# Side-chain substitutions in an antibody Fv against HybG

HybG is a small bacterial hydrogenase maturation factor. The site considered here spans strands and loops, with a hydrophobic patch and a more polar region.

Target sequence: MCIGIPGQISELIGDSHAKVDVCGVQREVNLALVGTHDDDGNSRIGQWVLVHVGFAMSIIDEQEALDTLEALQNMFAVEPDVGALLYGEERA

Starting Fv: VH: EVQLVQSGAEVKKPGSSVKVSCKASGGTSDVYRDSWVRQAPGQGLEWMGGIVPEFDLENYAQKFQGRVTITADESTSTAYMELSSLRSEDTAVYYCARGEEDEDEAHYGIVSWGQGTLVTVSS VL: NFMLTQPHSVSESPGKTVTISCTRSSGDIGDNSVYWYQQRPGSAPTTVIYRNDERPSGVPDRFSGSIDSSSNSASLTISGLKTEDEADYYCQSFDDSLNSDVFGGGTKLTVL

This is the structural model for those sequences.
């Protein structure tokens, strides 16, 4: 099962990528599925996305993002996979 | 551990096209990136393009834009690279390659390489 | 867009340590992960370092990778050199502005 982790777009990179703040960690994320600009032509900087496998899968609003993060945090002590998803670290 | 097996060597005339296949086995991820990299005799590695089949995303090096087409058939676990309007300068070994599986962020590296396919373009 | 520059060749004696550099021409080397590939004569490349400093299964721990922000470069270090390490080595990173992989020119390692 794949769980998207909310993140906030902080900077656009080229035509299809962004730096996304995921729980205080900047991650490079591919925006090809959602685009760098919304339907009105506004930049997505500051908007929230669900991140999975290095892709922004969908746009979510801020309240939805914060609620999702709270729900994931509450699951952390019970489900080890949620902890890995929240921090997203690749360790050697 | 993904294993990549490519189609056999080809001899082509200038102006024709070549299509190289790359069959994967052993992969466990639904999301992965396949790349095509070529190496002319005595030269270094040159990236041609890549594909993420799950999302139908394709990217091509500017040098090959308009001449290369990368596709995938997930039902047979096979990727394809077709290069058109061949010239003698296209003589090279063509590699398919697969990036990391089960990754949390966009890392554009290669962890598995095919054995290579020699394409010779001569009159 | 940027280039990755490697020395054309390096050499060192068995048992010694060699470092192969990979210098990024513009932007920050730390912006994108660096990968290292080994290619023995007549063979397909194999990956020896991924994500800057991680080793795939089966790669000896005498292979290590590092990033140096002050010189804007990545390095592959091979300690305890063996004659089997004689190969061409390529670094690779990703250029977000071109949405493209970038390879270094390659380094021929000779083990004397």
């Amino acid at each position: 099962m794949c769980i998207g982790i909310p993140g906030q777009i902080s900077e656009l990179i080229g035509d299809s990528h962004a730096k996304v703040d995921v729980c205080g960690v900047q991650r490079e994320v591919n925006l090809a599925l959602v685009g760098t600009h919304d339907d009105d032509g506004n930049s997505r900087i500051g908007q929230w996305v669900l991140v999975h496998v290095g892709f922004a899968m969908s746009i979510i609003d801020e309240q939805e993002a914060l609620d999702t993060l709270e729900a994931l945090q509450n699951m952390f002590a019970v489900e080890p996979d949620v902890g890995a998803l929240l921090y997203g670290e690749e360790r050697a | 551990e993904v294993q990549l097996v490519q189609s056999g060597a080809e001899v082509k005339k200038p102006g024709s096209s070549v299509k190289v296949s790359c069959k994967a086995s052993g992969g466990t991820s639904d999301v992965y990136r396949d790349s095509w990299v070529r190496q002319a005799p005595g030269q270094g590695l040159e990236w041609m393009g890549g594909i993420v089949p799950e999302f139908d995303l394709e990217n091509y090096a500017q040098k090959f834009q308009g001449r290369v087409t990368i596709t995938a058939d997930e039902s047979t676990s096979t990727a394809y690279m077709e290069l058109s309007s061949l010239r003698s300068e296209d003589t090279a070994v063509y590699y398919c390659a697969r990036g990391e599986e089960d990754e949390d962020e966009a890392h554009y590296g290669i962890v598995s390489w095919g054995q290579g396919t020699l394409v010779t373009v001569s009159s | 867009n940027f280039m990755l520059t490697q020395p054309h060749s390096v050499s060192e004696s068995p048992g010694k340590t060699v470092t192969i550099s990979c210098t990024r021409s513009s932007g920050d080397i730390g912006d994108n992960s660096v990968y290292w590939y080994q290619q023995r004569p007549g063979s397909a490349p194999t990956t020896v370092i991924y994500r800057n400093d991680e080793r795939p299964s089966g790669v000896p721990d005498r292979f290590s990778g590092s990033i140096d922000s002050s010189s804007n470069s990545a390095s592959l270090t091979i300690s305890g050199l063996k004659t089997e390490d004689e190969a061409d080595y390529y670094c690779q990173s990703f250029d977000d502005s071109l949405n493209s992989d970038v390879f270094g020119g390659g380094t021929k390692l000779t083990v004397l």

All structures and binding effects described here are predicted by computation, and none has been measured. The prefixes H: and L: mark the antibody's heavy and light chains, and unprefixed residues belong to HybG. Numbering is sequential along each chain.

In the starting model, H:Val31, H:Val52, H:Phe55 and H:Leu57 cover the hydrophobic patch of Ala32, Leu33, Val53, Phe55 and Met57. H:Tyr108 hydrogen-bonds to His17 and Asn30, while the light chain meets Ile13, His17 and Glu28. Each candidate is compared with the parent sequence, the best design up to that point.

## Glycine in place of H:Leu57, glutamine in place of L:Asp96

For the H:Gly57/L:Gln96 variant, predicted binding deteriorates. In the parent, H:Leu57 rests on Ala32 and Phe55, and L:Asp96 lies against Ile13, near the like-charged Glu28. The candidate cannot be placed reliably, but losing the leucine side chain may outweigh any relief of repulsion.

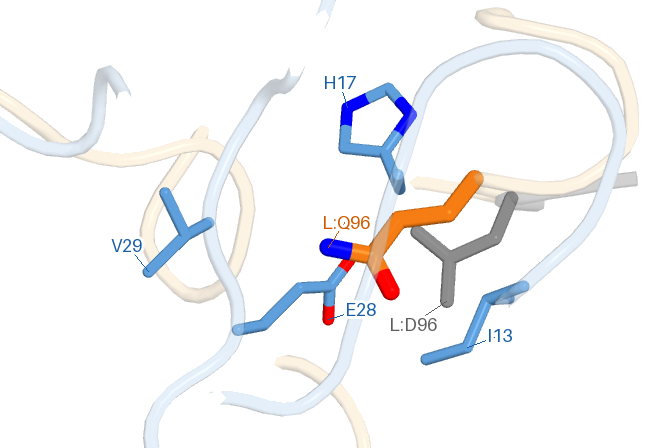
Glutamine in place of L:Asp96, overlaid on the parent pose near Ile13, His17 and Glu28, with the old side chain gray, the new one orange and target residues blue. In every panel, a dashed line is a polar contact in that particular model; the text counts only contacts that most of the models share.

## Aspartate in place of L:Asn32, threonine in place of L:Arg51

In modelled binding, the L:Asp32/L:Thr51 variant is impaired. L:Asn32 hydrogen-bonds to Glu28, whereas L:Arg51 makes no lasting contact. No dependable pose emerges, though both substitutions make the light chain more negative, which plausibly disfavors an approach to Glu28.

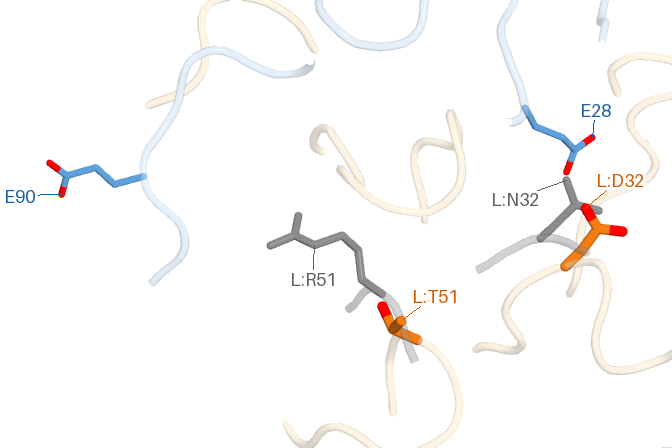
Aspartate in place of L:Asn32 and threonine in place of L:Arg51, with Glu28 and Glu90.

## Leucine in place of H:Glu103, methionine in place of H:Tyr108

The model's output for H:Leu103 with H:Met108 is impaired binding. H:Glu103 only grazes Val53 and Gly54, but H:Tyr108 both leans on His17 and forms hydrogen bonds. Methionine lacks the ring and hydroxyl for that role, a possible explanation, although the new contacts are uncertain.

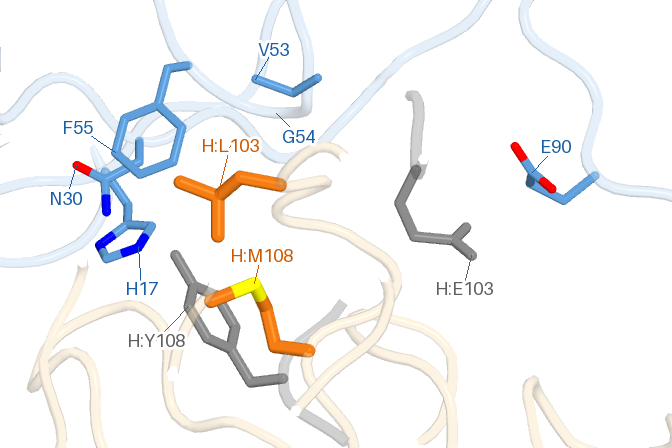
Leucine in place of H:Glu103 and methionine in place of H:Tyr108, overlaid on the parent pose with His17, Asn30, Val53 and Gly54.

## Threonine in place of H:Leu57, tyrosine in place of L:Phe94

H:Thr57 with L:Tyr94 gives a worse predicted binder, with no settled orientation. Each substitution brings a hydroxyl to a position held by a nonpolar side chain: leucine against Ala32 and Phe55, phenylalanine against His17. Either could be responsible.

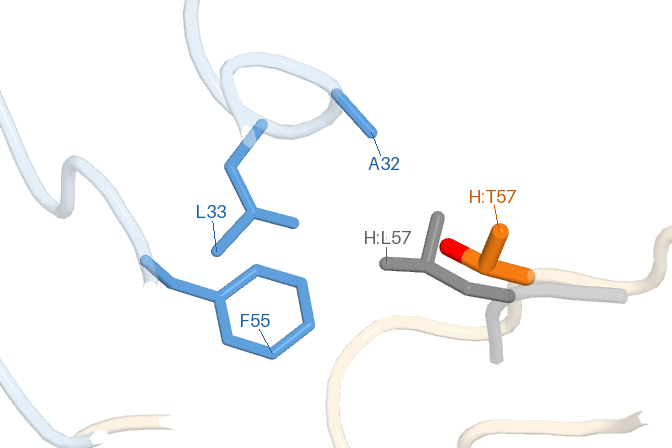
Threonine in place of H:Leu57, overlaid on the parent pose beside Ala32, Leu33 and Phe55.

## Glutamate in place of L:Asp31, aspartate in place of L:Glu54

For the L:Glu31/L:Asp54 variant, binding is expected to persist essentially unchanged. Either acid at L:31 only brushes Glu28, and a marginal contact between L:54 and Ala92 lapses. Conserving charge at such peripheral positions seems to matter little, and the parent sequence is retained.

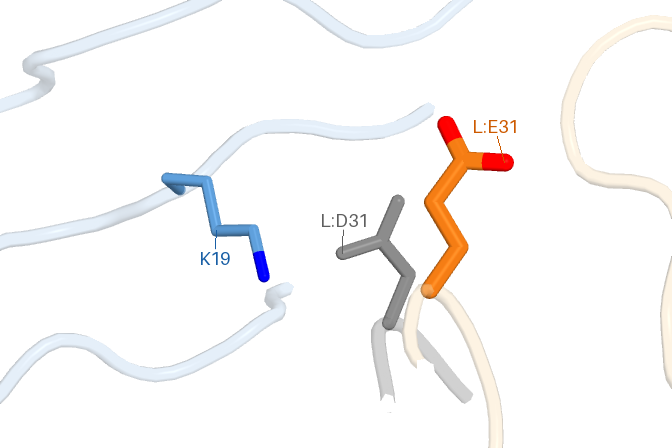
Glutamate in place of L:Asp31, shown with Lys19.

## Proline in place of H:Glu105, glutamate in place of L:Gly30

Binding-wise, the H:Pro105/L:Glu30 variant is predicted to be impaired. H:Glu105 skims Arg27, Glu28 and Gly54, and L:Gly30 has no stable partner, so the old contacts do not explain the result. The new arrangement is unresolved, but introducing proline or removing glycine could restrict a loop's backbone.

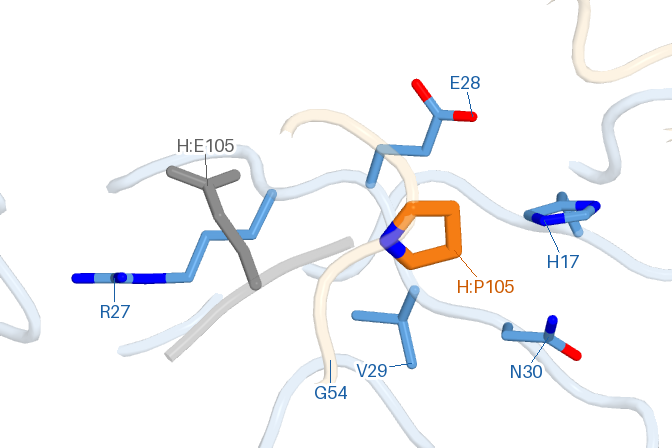
Proline in place of H:Glu105, overlaid on the parent pose near Arg27, Glu28 and Gly54.

## Phenylalanine in place of H:Tyr108, tyrosine in place of L:Phe94

For H:Phe108 with L:Tyr94, the model returns impaired binding and no trustworthy placement. The heavy chain loses the hydroxyl suited to bonding with His17 and Asn30, while the light-chain ring beside His17 gains one. The two effects cannot be separated.

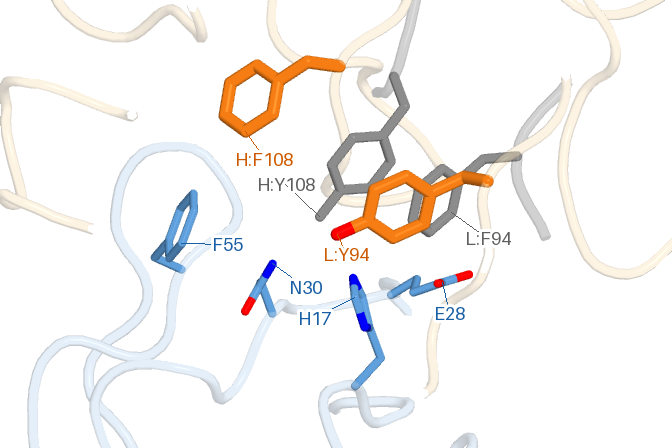
Phenylalanine in place of H:Tyr108 and tyrosine in place of L:Phe94, with His17, Glu28, Asn30 and Phe55.

## Lysine in place of H:Tyr108, methionine in place of L:Glu54

H:Lys108 with L:Met54 makes a worse computed binder, of uncertain geometry. Since L:Glu54 scarcely reaches Ala92, the likelier cause is the exchange of an aromatic ring against His17 for a flexible, charged chain.

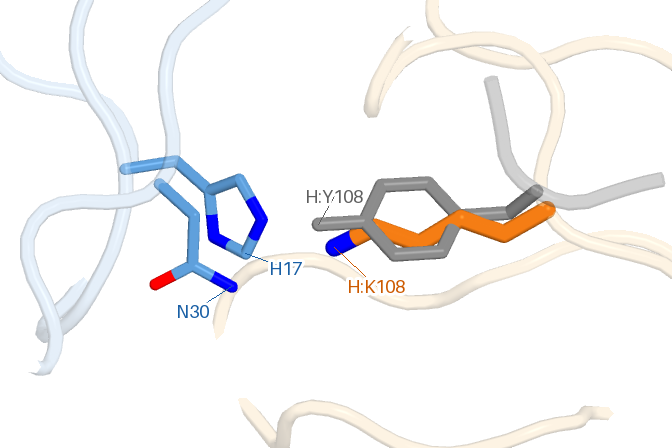
Lysine in place of H:Tyr108, with His17 and Asn30.

## Isoleucine in place of H:Val52, asparagine in place of H:Tyr108

For the H:Ile52/H:Asn108 variant, modelled binding deteriorates. Isoleucine may crowd the spot where valine meets target Phe55, and asparagine may be too short to reproduce tyrosine's hydrogen bonds. Without a reliable pose, both remain conjectures.

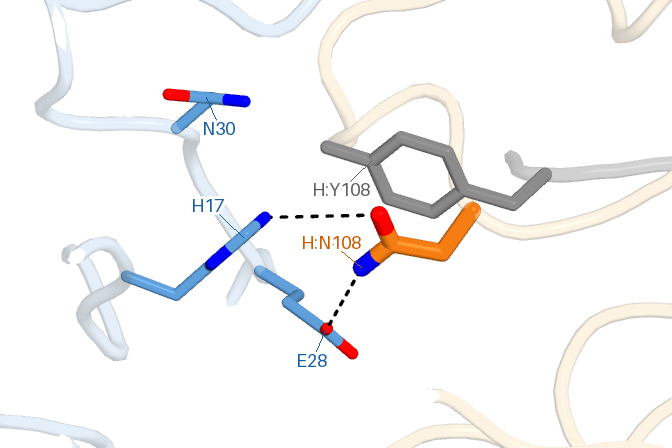
Asparagine in place of H:Tyr108, with His17, Glu28 and Asn30.

## Tryptophan in place of H:Phe55, isoleucine in place of L:Asp96

In predicted binding, the H:Trp55/L:Ile96 variant is about unchanged. Tryptophan keeps phenylalanine's contacts with Leu33, Phe55 and Met57 but loses Val53. Isoleucine retains Ile13 and adds packing against His17 and Glu28, without aspartate's charge. Elsewhere, H:Val31 reaches Phe55 and L:Phe94 leaves His17. Gains and losses may cancel, and neither substitution is kept.

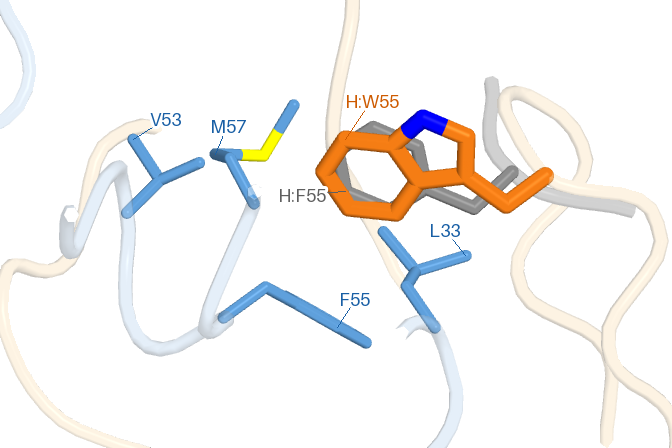
Tryptophan in place of H:Phe55, with target Leu33, Val53, Phe55 and Met57.

## Tyrosine in place of H:Phe55, glutamine in place of H:Ala106

The computed result for H:Tyr55 with H:Gln106 is impaired binding, and the complex is poorly defined. H:Phe55 sits among nonpolar side chains, where burying a hydroxyl could be costly. Glutamine also adds bulk where alanine lightly touches Glu28 and Gly54.

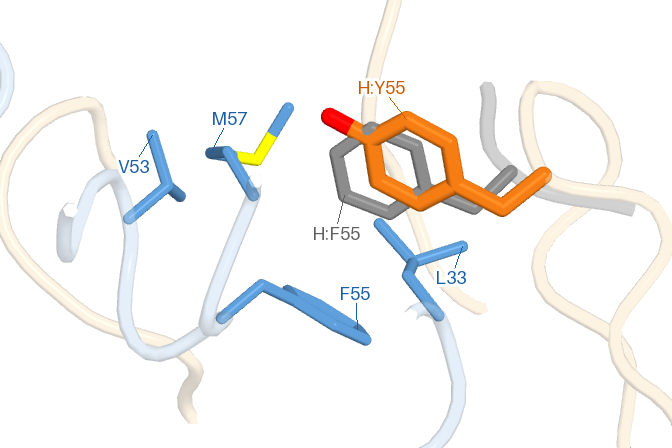
Tyrosine in place of H:Phe55, with target Leu33, Val53, Phe55 and Met57.

## Histidine in place of L:Asn32, serine in place of L:Asp96

L:His32 with L:Ser96 gives a far better predicted binder. Histidine preserves asparagine's hydrogen bond to Glu28 and also packs against that residue. Serine trades the Ile13 contact for His17 and hydrogen-bonds to Glu28, where aspartate presented a like charge. H:Glu103 gains a backbone-to-backbone hydrogen bond with Gly54.

Replacing repulsion with hydrogen bonding around Glu28 is a reasonable explanation, although neither substitution is tested alone. Charge removal does not guarantee a gain, since the candidates carrying L:Gln96 and L:Ile96 also remove it. This candidate becomes the parent sequence.

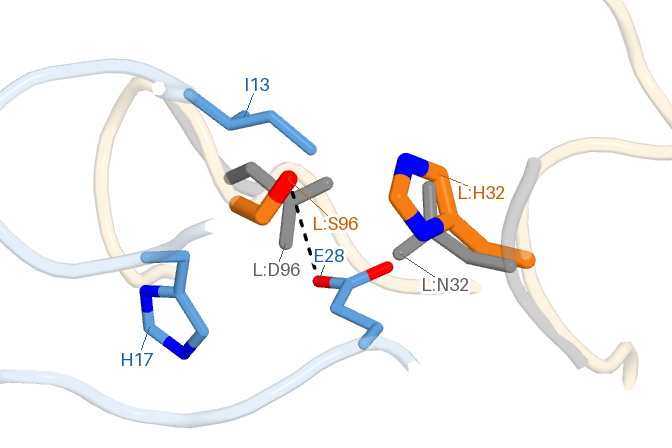
Serine in place of L:Asp96 and histidine in place of L:Asn32, with Ile13, His17 and Glu28.

## Tyrosine in place of H:Glu105, serine in place of L:Phe94

For the H:Tyr105/L:Ser94 variant, binding is expected to deteriorate. Tyrosine keeps glutamate's packing against Arg27, adds a hydrogen bond to it, and reaches Val51 and Gly54. Serine, however, loses phenylalanine's contact with His17.

The pose shifts: H:Tyr108 leaves His17 and bonds to the Val53 backbone, H:Ala106 meets Glu28, and H:Glu103 loses its bond to Gly54. Uncovering His17 may cost more than the new contacts repay, and the parent sequence stands.

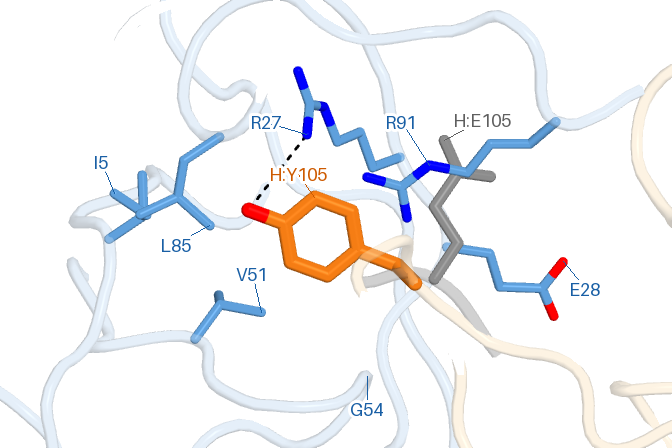
Tyrosine in place of H:Glu105, with target residues including Arg27, Val51 and Gly54.

## Valine in place of H:Leu57, aspartate in place of L:Asn99

In modelled binding, the H:Val57/L:Asp99 variant is improved. Valine maintains leucine's contacts with Ala32, Leu33 and Phe55 and, unlike the similarly shaped threonine, is wholly nonpolar. Aspartate settles against His17, whereas asparagine only grazes Ser16 and His17.

The third heavy-chain binding loop, CDR-H3, also changes partners. H:Glu101 meets Val53, H:Ala106 trades its backbone bond with Glu28 for packing, and H:Tyr108 bonds to the Val53 backbone. The H:Glu103 bond to Gly54 and the H:Glu105 contact with Arg27 disappear. The gain could arise from either substitution, directly or through this rearrangement, and both enter the parent sequence.

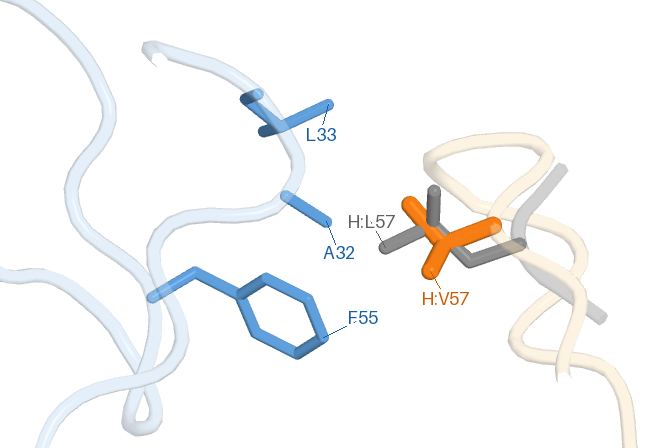
Valine in place of H:Leu57, with Ala32, Leu33 and Phe55.

## Alanine in place of H:Tyr108, lysine in place of L:Ser96

The model's output for H:Ala108 with L:Lys96 is severely impaired binding. In this parent, tyrosine bonds to the Val53 backbone and rests on Phe55; alanine holds no lasting contact. Lysine lies along Ile13 and Glu28 and forms a salt bridge to the latter, but forfeits serine's packing and backbone hydrogen bond with His17.

L:His32 also loses its bond to Glu28, and H:Glu101 and H:Ala106 lose their packing, although H:Glu103 bonds to the Val53 backbone. The salt bridge apparently cannot offset these losses, and neither substitution is kept.

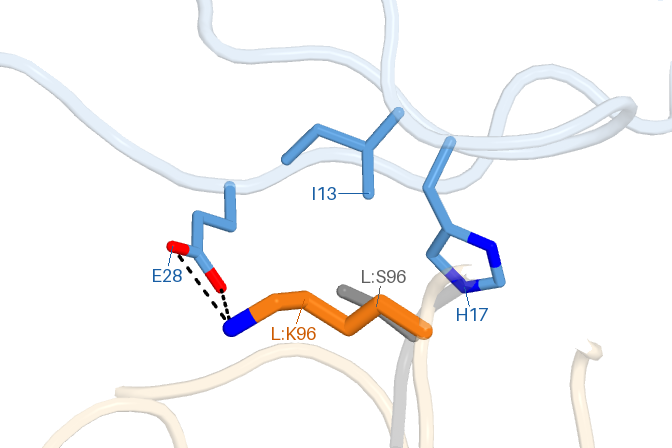
Lysine in place of L:Ser96, with Ile13, His17 and Glu28.

## The resulting Fv and the preferences of HybG

The best design carries H:Val57, L:His32, L:Ser96 and L:Asp99. It is predicted to bind far better than the starting Fv, with moderate confidence in the modelled interface.

Final Fv: VH: EVQLVQSGAEVKKPGSSVKVSCKASGGTSDVYRDSWVRQAPGQGLEWMGGIVPEFDVENYAQKFQGRVTITADESTSTAYMELSSLRSEDTAVYYCARGEEDEDEAHYGIVSWGQGTLVTVSS VL: NFMLTQPHSVSESPGKTVTISCTRSSGDIGDHSVYWYQQRPGSAPTTVIYRNDERPSGVPDRFSGSIDSSSNSASLTISGLKTEDEADYYCQSFDSSLDSDVFGGGTKLTVL

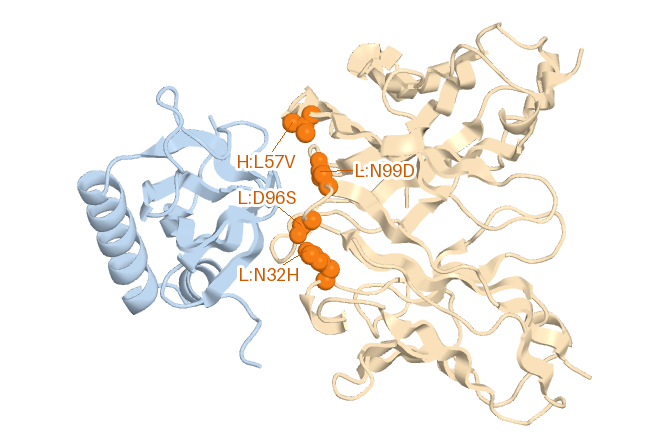
The final complex, with HybG pale blue, the Fv pale orange and side chains that differ from the start as orange spheres.

Because every candidate pairs substitutions, preferences at single positions are inferences. Over the hydrophobic patch, the predictions favor nonpolar side chains: valine at H:31 and H:52, valine or leucine at H:57, and phenylalanine at H:55, where tryptophan appears tolerable. They favor tyrosine at H:108, which offers both a ring and a hydroxyl, with H:Glu101 and H:Ala106 adding packing.

In the polar region, they favor hydrogen-bond partners for Glu28, namely histidine at L:32 and serine at L:96, and cover for His17 from L:Phe94, L:Ser96 and L:Asp99. They argue against aspartate at L:32 or L:96, glycine at H:57, hydroxyl-bearing side chains at H:55, H:57 or L:94, and replacing H:Tyr108, even when a salt bridge is gained elsewhere.